# A nanobody against an Arthrobacter YdhG-like protein

The target is a YdhG-like domain-containing protein from Arthrobacter, and the sequence used may represent one domain of it. Its site consists of a helix running into a short loop and a strand, flanked by a second helix and a residue near the N-terminus. The binder is a 123-residue nanobody, numbered sequentially rather than by an antibody scheme.

Target sequence: MADTIDEYIGALDEGLKEAAAKARRVIDAGLPEAESRMWHGHPVWFLDGEPVALLKAYSKYVTFGLWKGQQIKDPSGKLEAGSRRMASVKLASEQYVDEQLFADWLRQARELEQES

Starting nanobody: QVQLVESGGGLVQAGGSLRLSCAASGRTVSFAVMAWFRQAPGKEREFVAAVTDDGFTVYADSVKGRFTISRDNAKNTVFLQMNSLKPEDTAVYYCAAFESYGTRGSRNRLAYWGQGTQVTVSS

Predicted complex (target, then binder):
């Protein structure tokens, strides 16, 4: 359906669109060197060909996910562990986008990719 | 073709301030994410700060509250105001610009890097 990240976000309902747009801006700023594209039907950010971060919209929230999220130190407790090494946070509106916290998670994600 | 030229580096005592500038030349990069990275001897290049085309800023934890990134799109320039400098801020500071373009349903990024400017903070 959506061929670009802009189209994907633009197609969301207004509250989720604002959350996704704000999250996308934080990810673009935190991983400015990353390639980003639609992959498996939603936005994904890659460092050196490895997937690092994603956004995926559902009916009531947008998920901001990190492929190595379980290895990220998160004193806030907001990252919820998923399958394998992943962790994510659900964004029901733009107020859920904690810019400084997310930027710290993204910094750690970059460092984890550099350790490999 | 985009060239990035950093200026404003130098030697400063701990607690002091420096203001780095990065002028972009060639075609306009007003839609790029502009960023500063730094690299100390023997270390990996480290993200410092970034600013989006519409002014949203992100900082590394180690510089938050001390450094301020800003941009002047009319002059195609990005700045890094560095206050309360510490010896561990000693590094070569690189300006970078990251643009996106799409091909066949994907969006690639083009990266442009400056040659760097040395910042040395003495104790």

On the target, the first helix presents R24 to G30, the loop L31 to A34, and the strand E35 and S36. The second helix offers side chains between E99 and E111, while D6 lies at the edge. The starting nanobody lays CDR2 across the helices, holds the target's P32 among its own F37, F47 and F98, and reaches the target's D6 and D28 with CDR3 arginines.

Every complex here is a predicted structure, and every effect on binding is computed from such models rather than measured. Each round mutates the reference, the best nanobody up to that point, and is compared with it.

## CDR1 and CDR2 over the helices

Round 1 makes V33Y in CDR1, where the valine just grazes the target's D28, A29 and P32. Predicted affinity is much lower. The variant cannot be placed reliably on the target, so its contacts are unknown. The valine lies close to the end of the first helix, and there may be no room for a phenol ring.

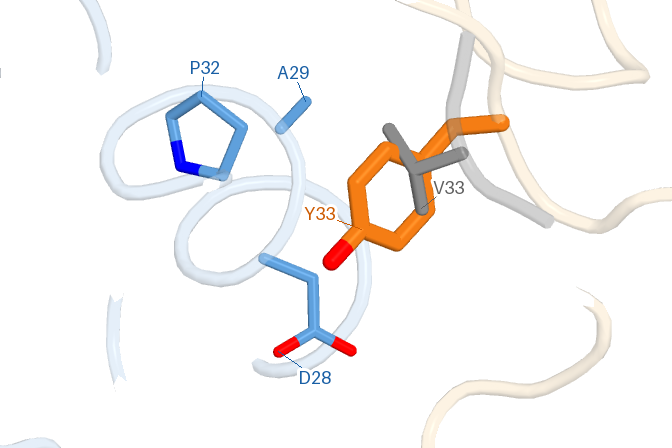
V33Y beside the target's D28, A29 and P32, with the old side chain in gray, the new one in orange and target residues in blue. Only one of the repeated predictions is pictured each time, with dashes for its possible hydrogen bonds; the description keeps to bonds found in a majority of the models.

In CDR2, F56 rests against the target's R25, V26, A29 and E99, spanning both helices. Round 2 removes its side chain with F56G. The predicted effect is strongly negative, and no dependable binding mode emerges. Glycine presumably leaves this partly hydrophobic patch uncovered and also loosens the backbone.

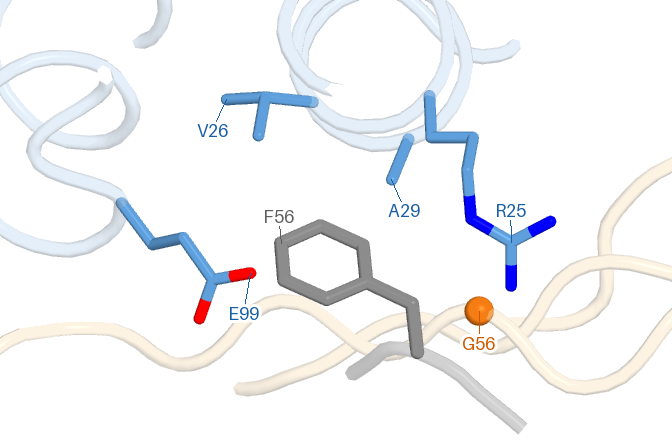
F56G with the target's R25, V26, A29 and E99.

Round 3 enlarges the same helix-spanning ring with F56W. Predicted affinity falls sharply, again without a trustworthy model of the complex. Since both deletion and enlargement fare badly, the patch seems to call for a side chain of about phenylalanine's size and shape.

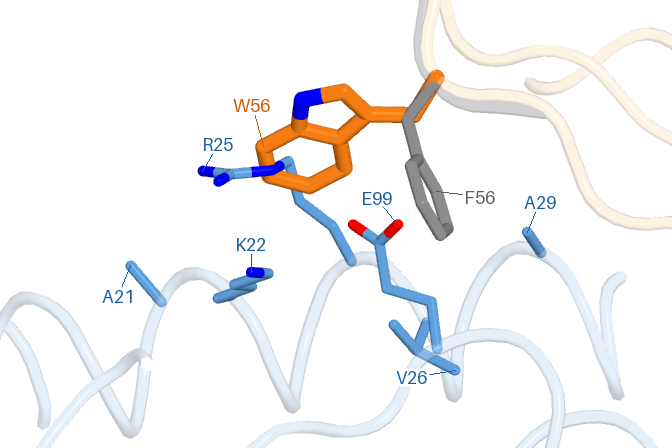
F56W laid onto the reference pose, with the target's A21, K22, R25, V26, A29 and E99.

## CDR3 along the loop and strand

Round 4 adds a hydroxyl with F98Y, at a CDR3 ring that lies against the target's P32 and E33. Predicted affinity increases, and the variant becomes the reference. The tyrosine stays on P32 and hydrogen-bonds to the target's backbone at A34. Elsewhere the binder's V33 and A35 meet the target's D28 and P32 respectively, and the binder's D61 pairs with the target's R107. The hydroxyl probably helps by finding a polar partner while the ring still covers the proline.

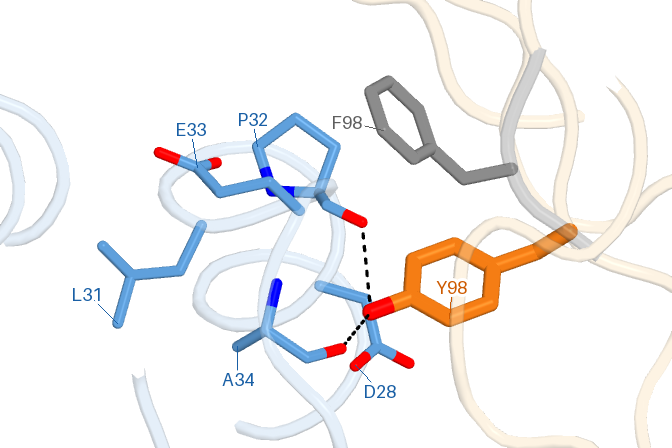
F98Y with the target's D28, L31, P32, E33 and A34.

The binder's N108 sits against the target's S36 and hydrogen-bonds to it through its own backbone. Round 5 tests N108R, which is predicted to be very harmful. The arginine lies along the target's E35 and forms a salt bridge with it, but the bonds to S36 are gone. In this setting, an exposed ion pair apparently does not make up for the altered fit against the strand.

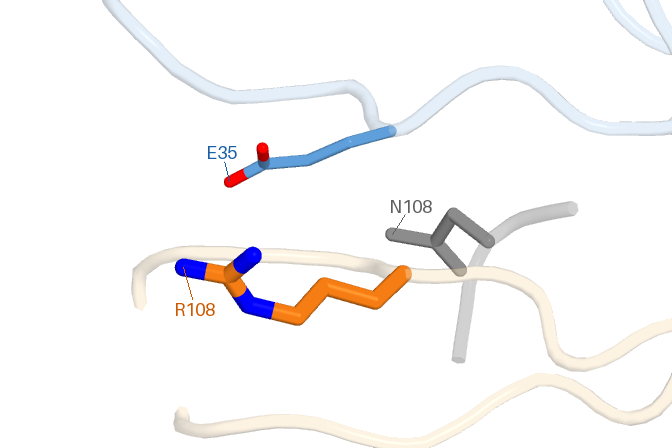
N108R and the target's E35, with the old binder laid onto the new pose.

## The CDR1 loop and the end of CDR2

Round 6 introduces A32S at a CDR1 position that has no consistent contact with the target. Predicted affinity is higher, and the serine joins Y98 in the reference. It makes no lasting contact either. However, the neighboring V33 now reaches the target's A29, and the binder's R109 settles against the target's D28 and hydrogen-bonds to its backbone. Any benefit is likely indirect, perhaps through the shape of the loops.

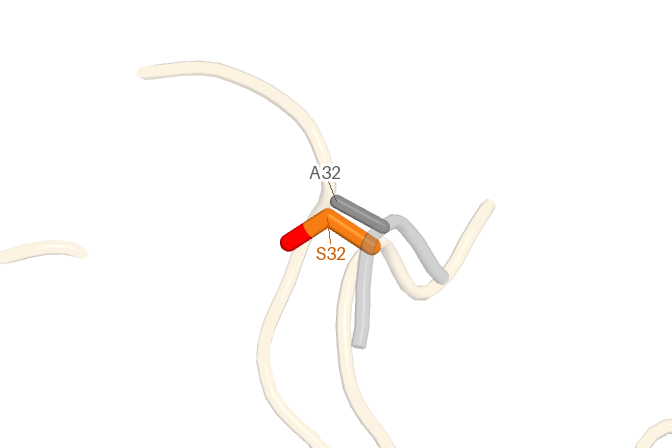
A32S, with no target residue near enough to be drawn.

The binder's V58 covers the target's A29, G30 and A103, a surface of very small residues where the helices meet. Round 7 substitutes V58R, and predicted affinity decreases steeply. The prediction yields no credible arrangement of the two proteins. A long, charged side chain is probably hard to accommodate on such a close, nonpolar surface.

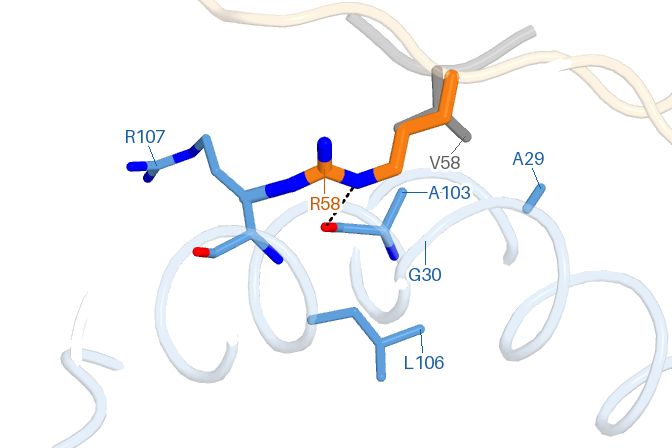
V58R with the target's A29, G30, A103, L106 and R107.

Round 8 offers that same surface an aromatic ring with V58Y. The predicted effect is large and negative, and the docking is again too uncertain to interpret. Tyrosine carries no charge, so bulk may be the problem it shares with arginine.

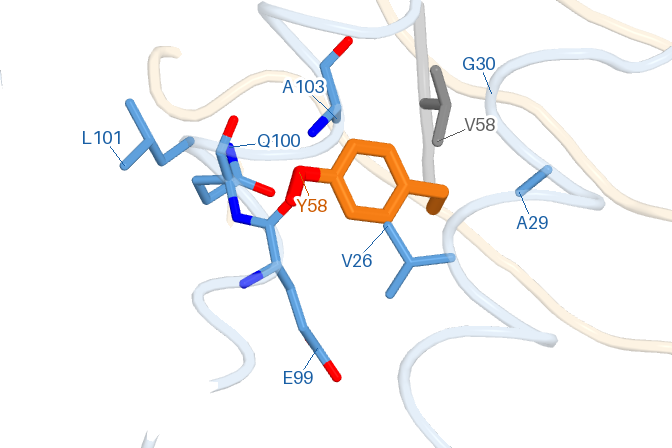
V58Y with the target's V26, A29, G30, E99, Q100, L101 and A103.

## Around the target's D28 and D6

Round 9 combines Y101F/R109D in CDR3. Y101 only brushes the target's D6, whereas R109 forms a salt bridge with the target's D28 and hydrogen-bonds to the backbone of D28 and P32. Predicted affinity is far lower. The nanobody sits differently, with D109 disengaged and F101 lightly touching the target's R24 and D28. Reversing a charge beside D28 is a plausible cause, although this pair cannot separate the two mutations.

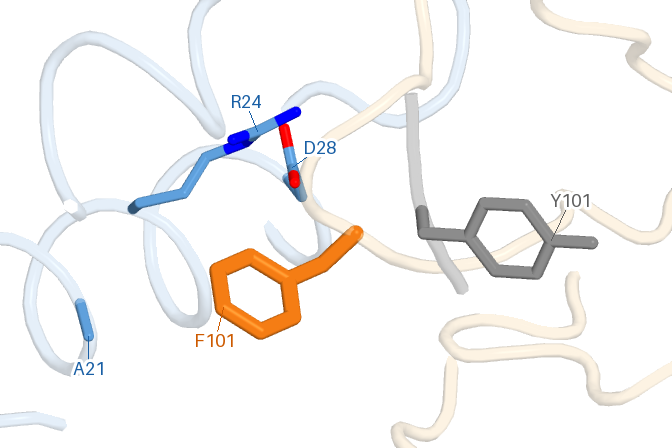
Y101F with the target's A21, R24 and D28, the old binder laid onto the new pose.

In round 10 the mutations are V33N/Y98K. The valine lies against the target's D28 and A29, and the tyrosine against its P32. Predicted affinity decreases. In a shifted complex, K98 forms a salt bridge with D28, while N33 only skims the helix. CDR2 gives up the contacts of A50 and V58 with the target's A29 and G30, as well as a salt bridge from D54 to the target's R25. These losses may outweigh the new ion pair, but neither mutation can be singled out.

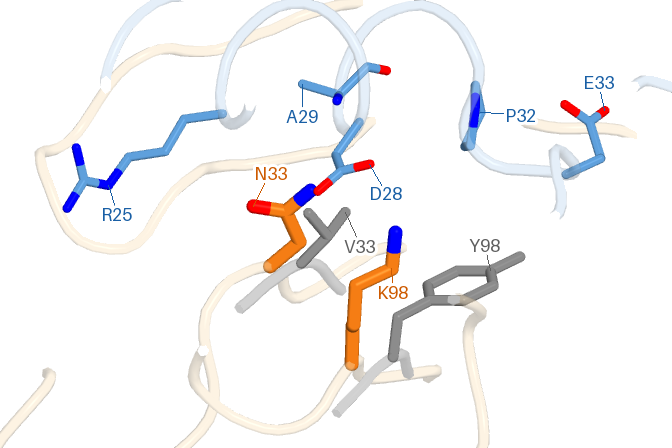
V33N/Y98K with the target's R25, D28, A29, P32 and E33.

Round 11 pairs V58I/G102P. The valine covers the target's A29, G30 and A103, and the glycine's backbone hydrogen-bonds to the target's D6. Together the mutations are predicted to be highly harmful. I58 keeps A29 and A103 but loses G30, and P102 is left with a faint touch on D6. Proline has no amide hydrogen to donate, which could explain the missing bond, though the larger residue at 58 may also contribute.

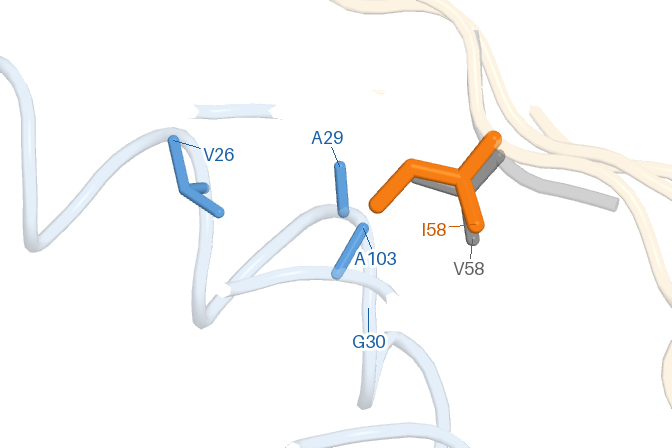
V58I with the target's V26, A29, G30 and A103.

Round 12 replaces two CDR3 glycines through G102T/G105D. G102 supplies the backbone bond to the target's D6, and G105 has no regular partner. The predicted effect is negative. T102 hardly reaches D6, D105 finds nothing to hold, and the binder's R109 loses its bond to the target's D28 backbone. Threonine retains an amide hydrogen, so the loop may need a conformation that glycine adopts more easily, at either or both positions.

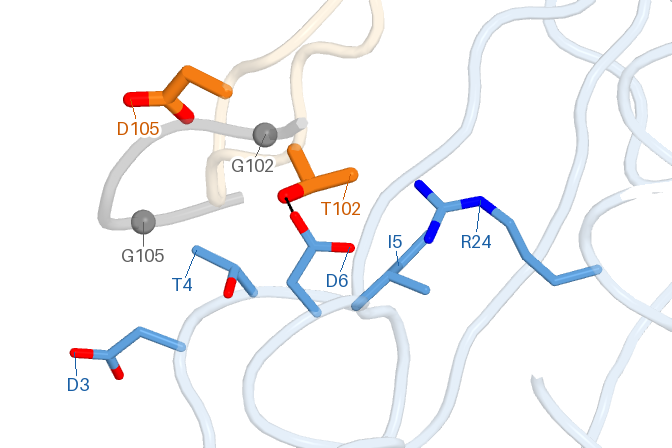
G102T/G105D with the target's D3, T4, I5, D6 and R24.

## Polar groups in CDR2 and CDR3

The binder's D54 forms a salt bridge with the target's R25. Round 13 makes it hydrophobic with D54I. Predicted affinity is much lower, and the variant has no reliably modelled placement. Isoleucine cannot pair with the arginine, and its branched side chain may also suit the CDR2 turn poorly.

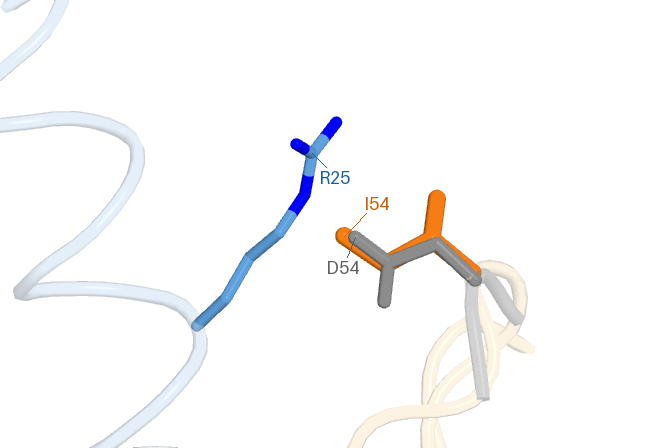
D54I with the target's R25.

Round 14 brings G105T/R109L, changing the uncommitted glycine along with the arginine that bonds to the target's D28 and to the backbone at P32. Predicted affinity drops greatly. L109 rests on P32 but makes none of the polar interactions, and T105 just grazes the target's D3. Both variants that replace R109 fare very badly, suggesting that its charge and hydrogen bonds matter in this reference, although each carries a second mutation.

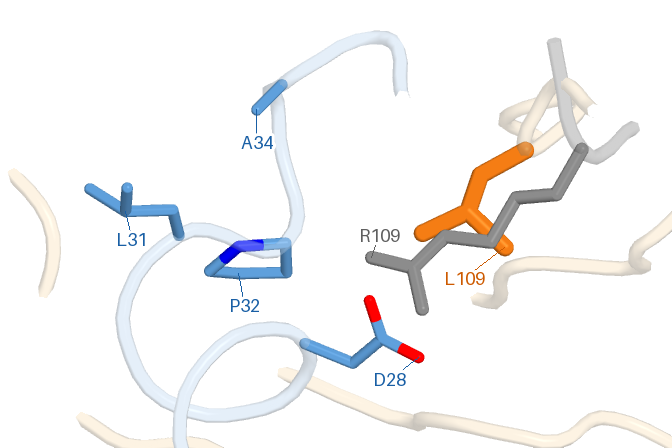
R109L with the target's D28, L31, P32 and A34.

Round 15 tests Y101F alone, taking the hydroxyl from a ring in slight contact with the target's D6. The mutation is predicted to be harmful. F101 lies against the target's T4, and the binder's R109 loses its hydrogen bond to the D28 backbone. The hydroxyl may help position CDR3. The penalty is smaller than in round 9, which implies that R109D adds a cost of its own there.

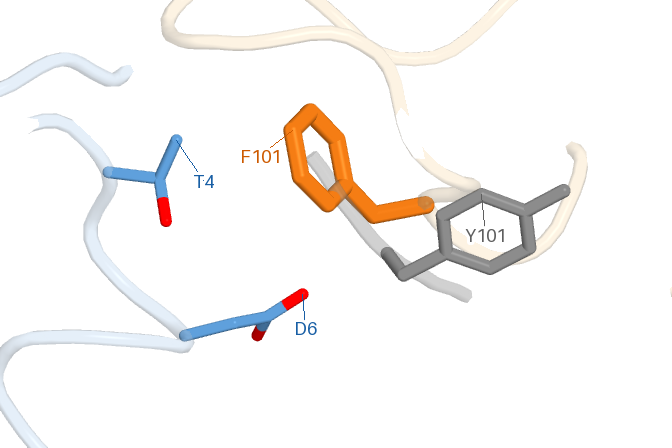
Y101F with the target's T4 and D6.

## CDR3 from helix to strand

Round 16 makes Y98K/R107N. The tyrosine lies on the target's P32, and the binder's R107 by now only brushes the target's S36 and R37. Predicted affinity is higher, and both mutations enter the reference. The nanobody moves on the site: K98 forms a salt bridge with the target's D28, N107 hydrogen-bonds to its D6, and the binder's N108 regains its backbone bonds to the target's S36. V33 and F56 lose touch with the target's A29.

The new polar contacts probably outweigh that lost packing, and removing an arginine from near the target's R37 may help. Y98K also appears in round 10 with the opposite outcome, so the accompanying mutation matters and the gain belongs to the pair.

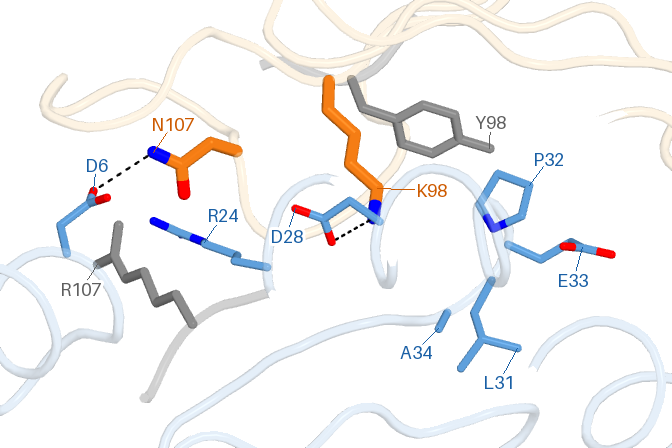
Y98K/R107N with the target's D6, R24, D28, L31, P32, E33 and A34.

Round 17 applies K98S to the lysine now paired with the target's D28. Predicted affinity decreases. The serine makes no sustained contact, the binder's N107 trades the target's D6 for E35, and N108 loses its bonds to S36. This single mutation supports a role for the lysine, whose reach and charge seem to hold the rest of CDR3 in register.

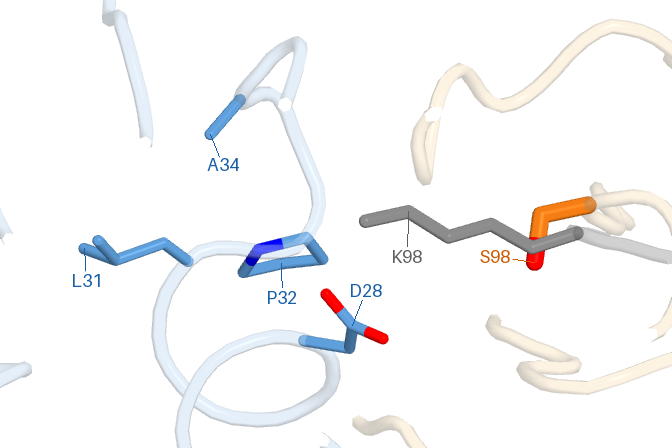
K98S with the target's D28, L31, P32 and A34.

Round 18 tries N108R/L110G, where the asparagine makes backbone bonds to the target's S36 and the leucine rests on its P32. Predicted affinity is essentially unchanged, and the reference stays. R108 exchanges S36 for a salt bridge with the target's E35 and contact with its R37, while G110 only skims A34 and E35. The binder's A35, F56 and V58 gain packing, and its D53 loses a salt bridge with the target's R25. Gains and losses appear to balance. The contrast with round 5 could come from L110G or from the mutations adopted since.

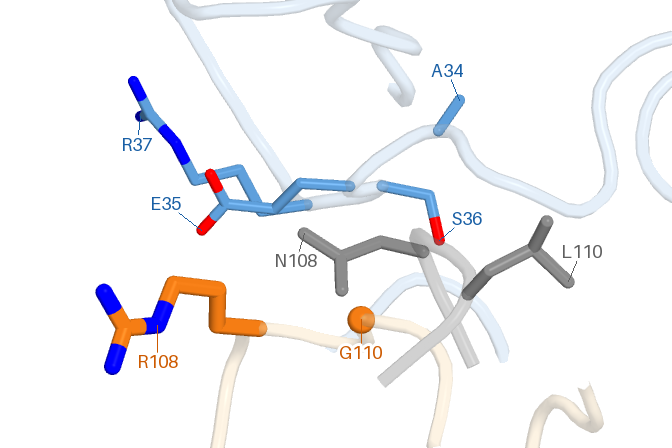
N108R/L110G with the target's A34, E35, S36 and R37, the old binder laid onto the new pose.

## CDR2 beside the second helix

Round 19 makes T57N at a residue that just reaches the target's Q100. The predicted effect is negative. The asparagine touches Q100 equally lightly, so the contacts do not explain the difference.

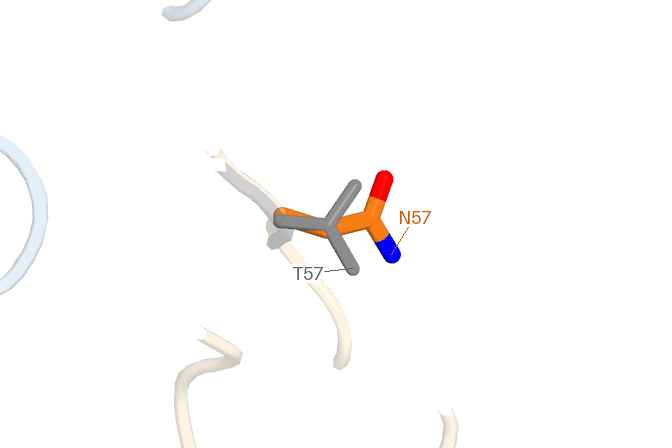
T57N, with no target residue near enough to be drawn.

## What the site asks of a binder

The best design is the one from round 16, which differs from the start by A32S/F98K/R107N. Its predicted affinity is much higher than that of the starting nanobody, and its interface is modelled with confidence.

Final nanobody: QVQLVESGGGLVQAGGSLRLSCAASGRTVSFSVMAWFRQAPGKEREFVAAVTDDGFTVYADSVKGRFTISRDNAKNTVFLQMNSLKPEDTAVYYCAAKESYGTRGSNNRLAYWGQGTQVTVSS

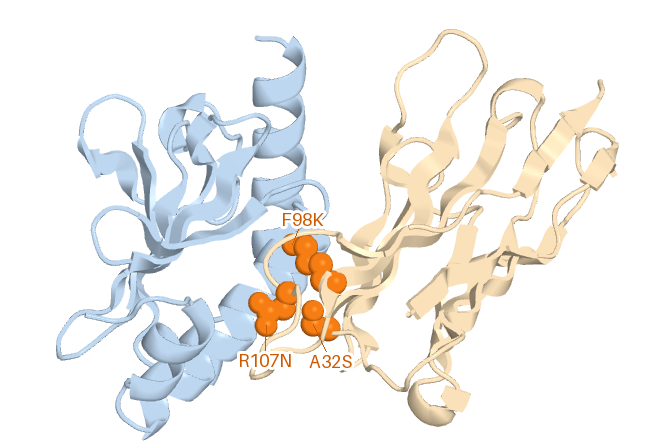
The whole final complex, with the target in pale blue, the binder in pale orange and the side chains that differ from the start as orange spheres.

The predictions favor a close hydrophobic fit over the target's helices. Phenylalanine at binder position 56 covers the target's V26, E99, Q100 and A103, while the compact V33, A50 and V58 meet the stretch from D28 to G30. The target's P32 is enclosed by the binder's F37, F47 and L110.

Around this core, the models favor complementary polar groups. The target's D28 takes a positive charge, supplied in the final design by K98, together with a hydrogen bond from Y101. The binder's R109, its earlier partner, now lies against the target's E35. The target's R25 and R107 pair with the binder's D53 and D61 respectively. At the edges, the binder's G102 and N107 hydrogen-bond to the target's D6, and the backbone of N108 to its S36. Serine at binder position 32 is preferred to alanine without touching the target.

The predictions argue against bulky residues at binder positions 33 and 58, a much smaller or larger one at 56, a hydrophobic one at 54, and loss of the hydroxyl at 101. Replacing G102 or R109 also looks risky, though both were tested only in pairs. A new salt bridge is favored here only when the surrounding packing and backbone hydrogen bonds largely survive.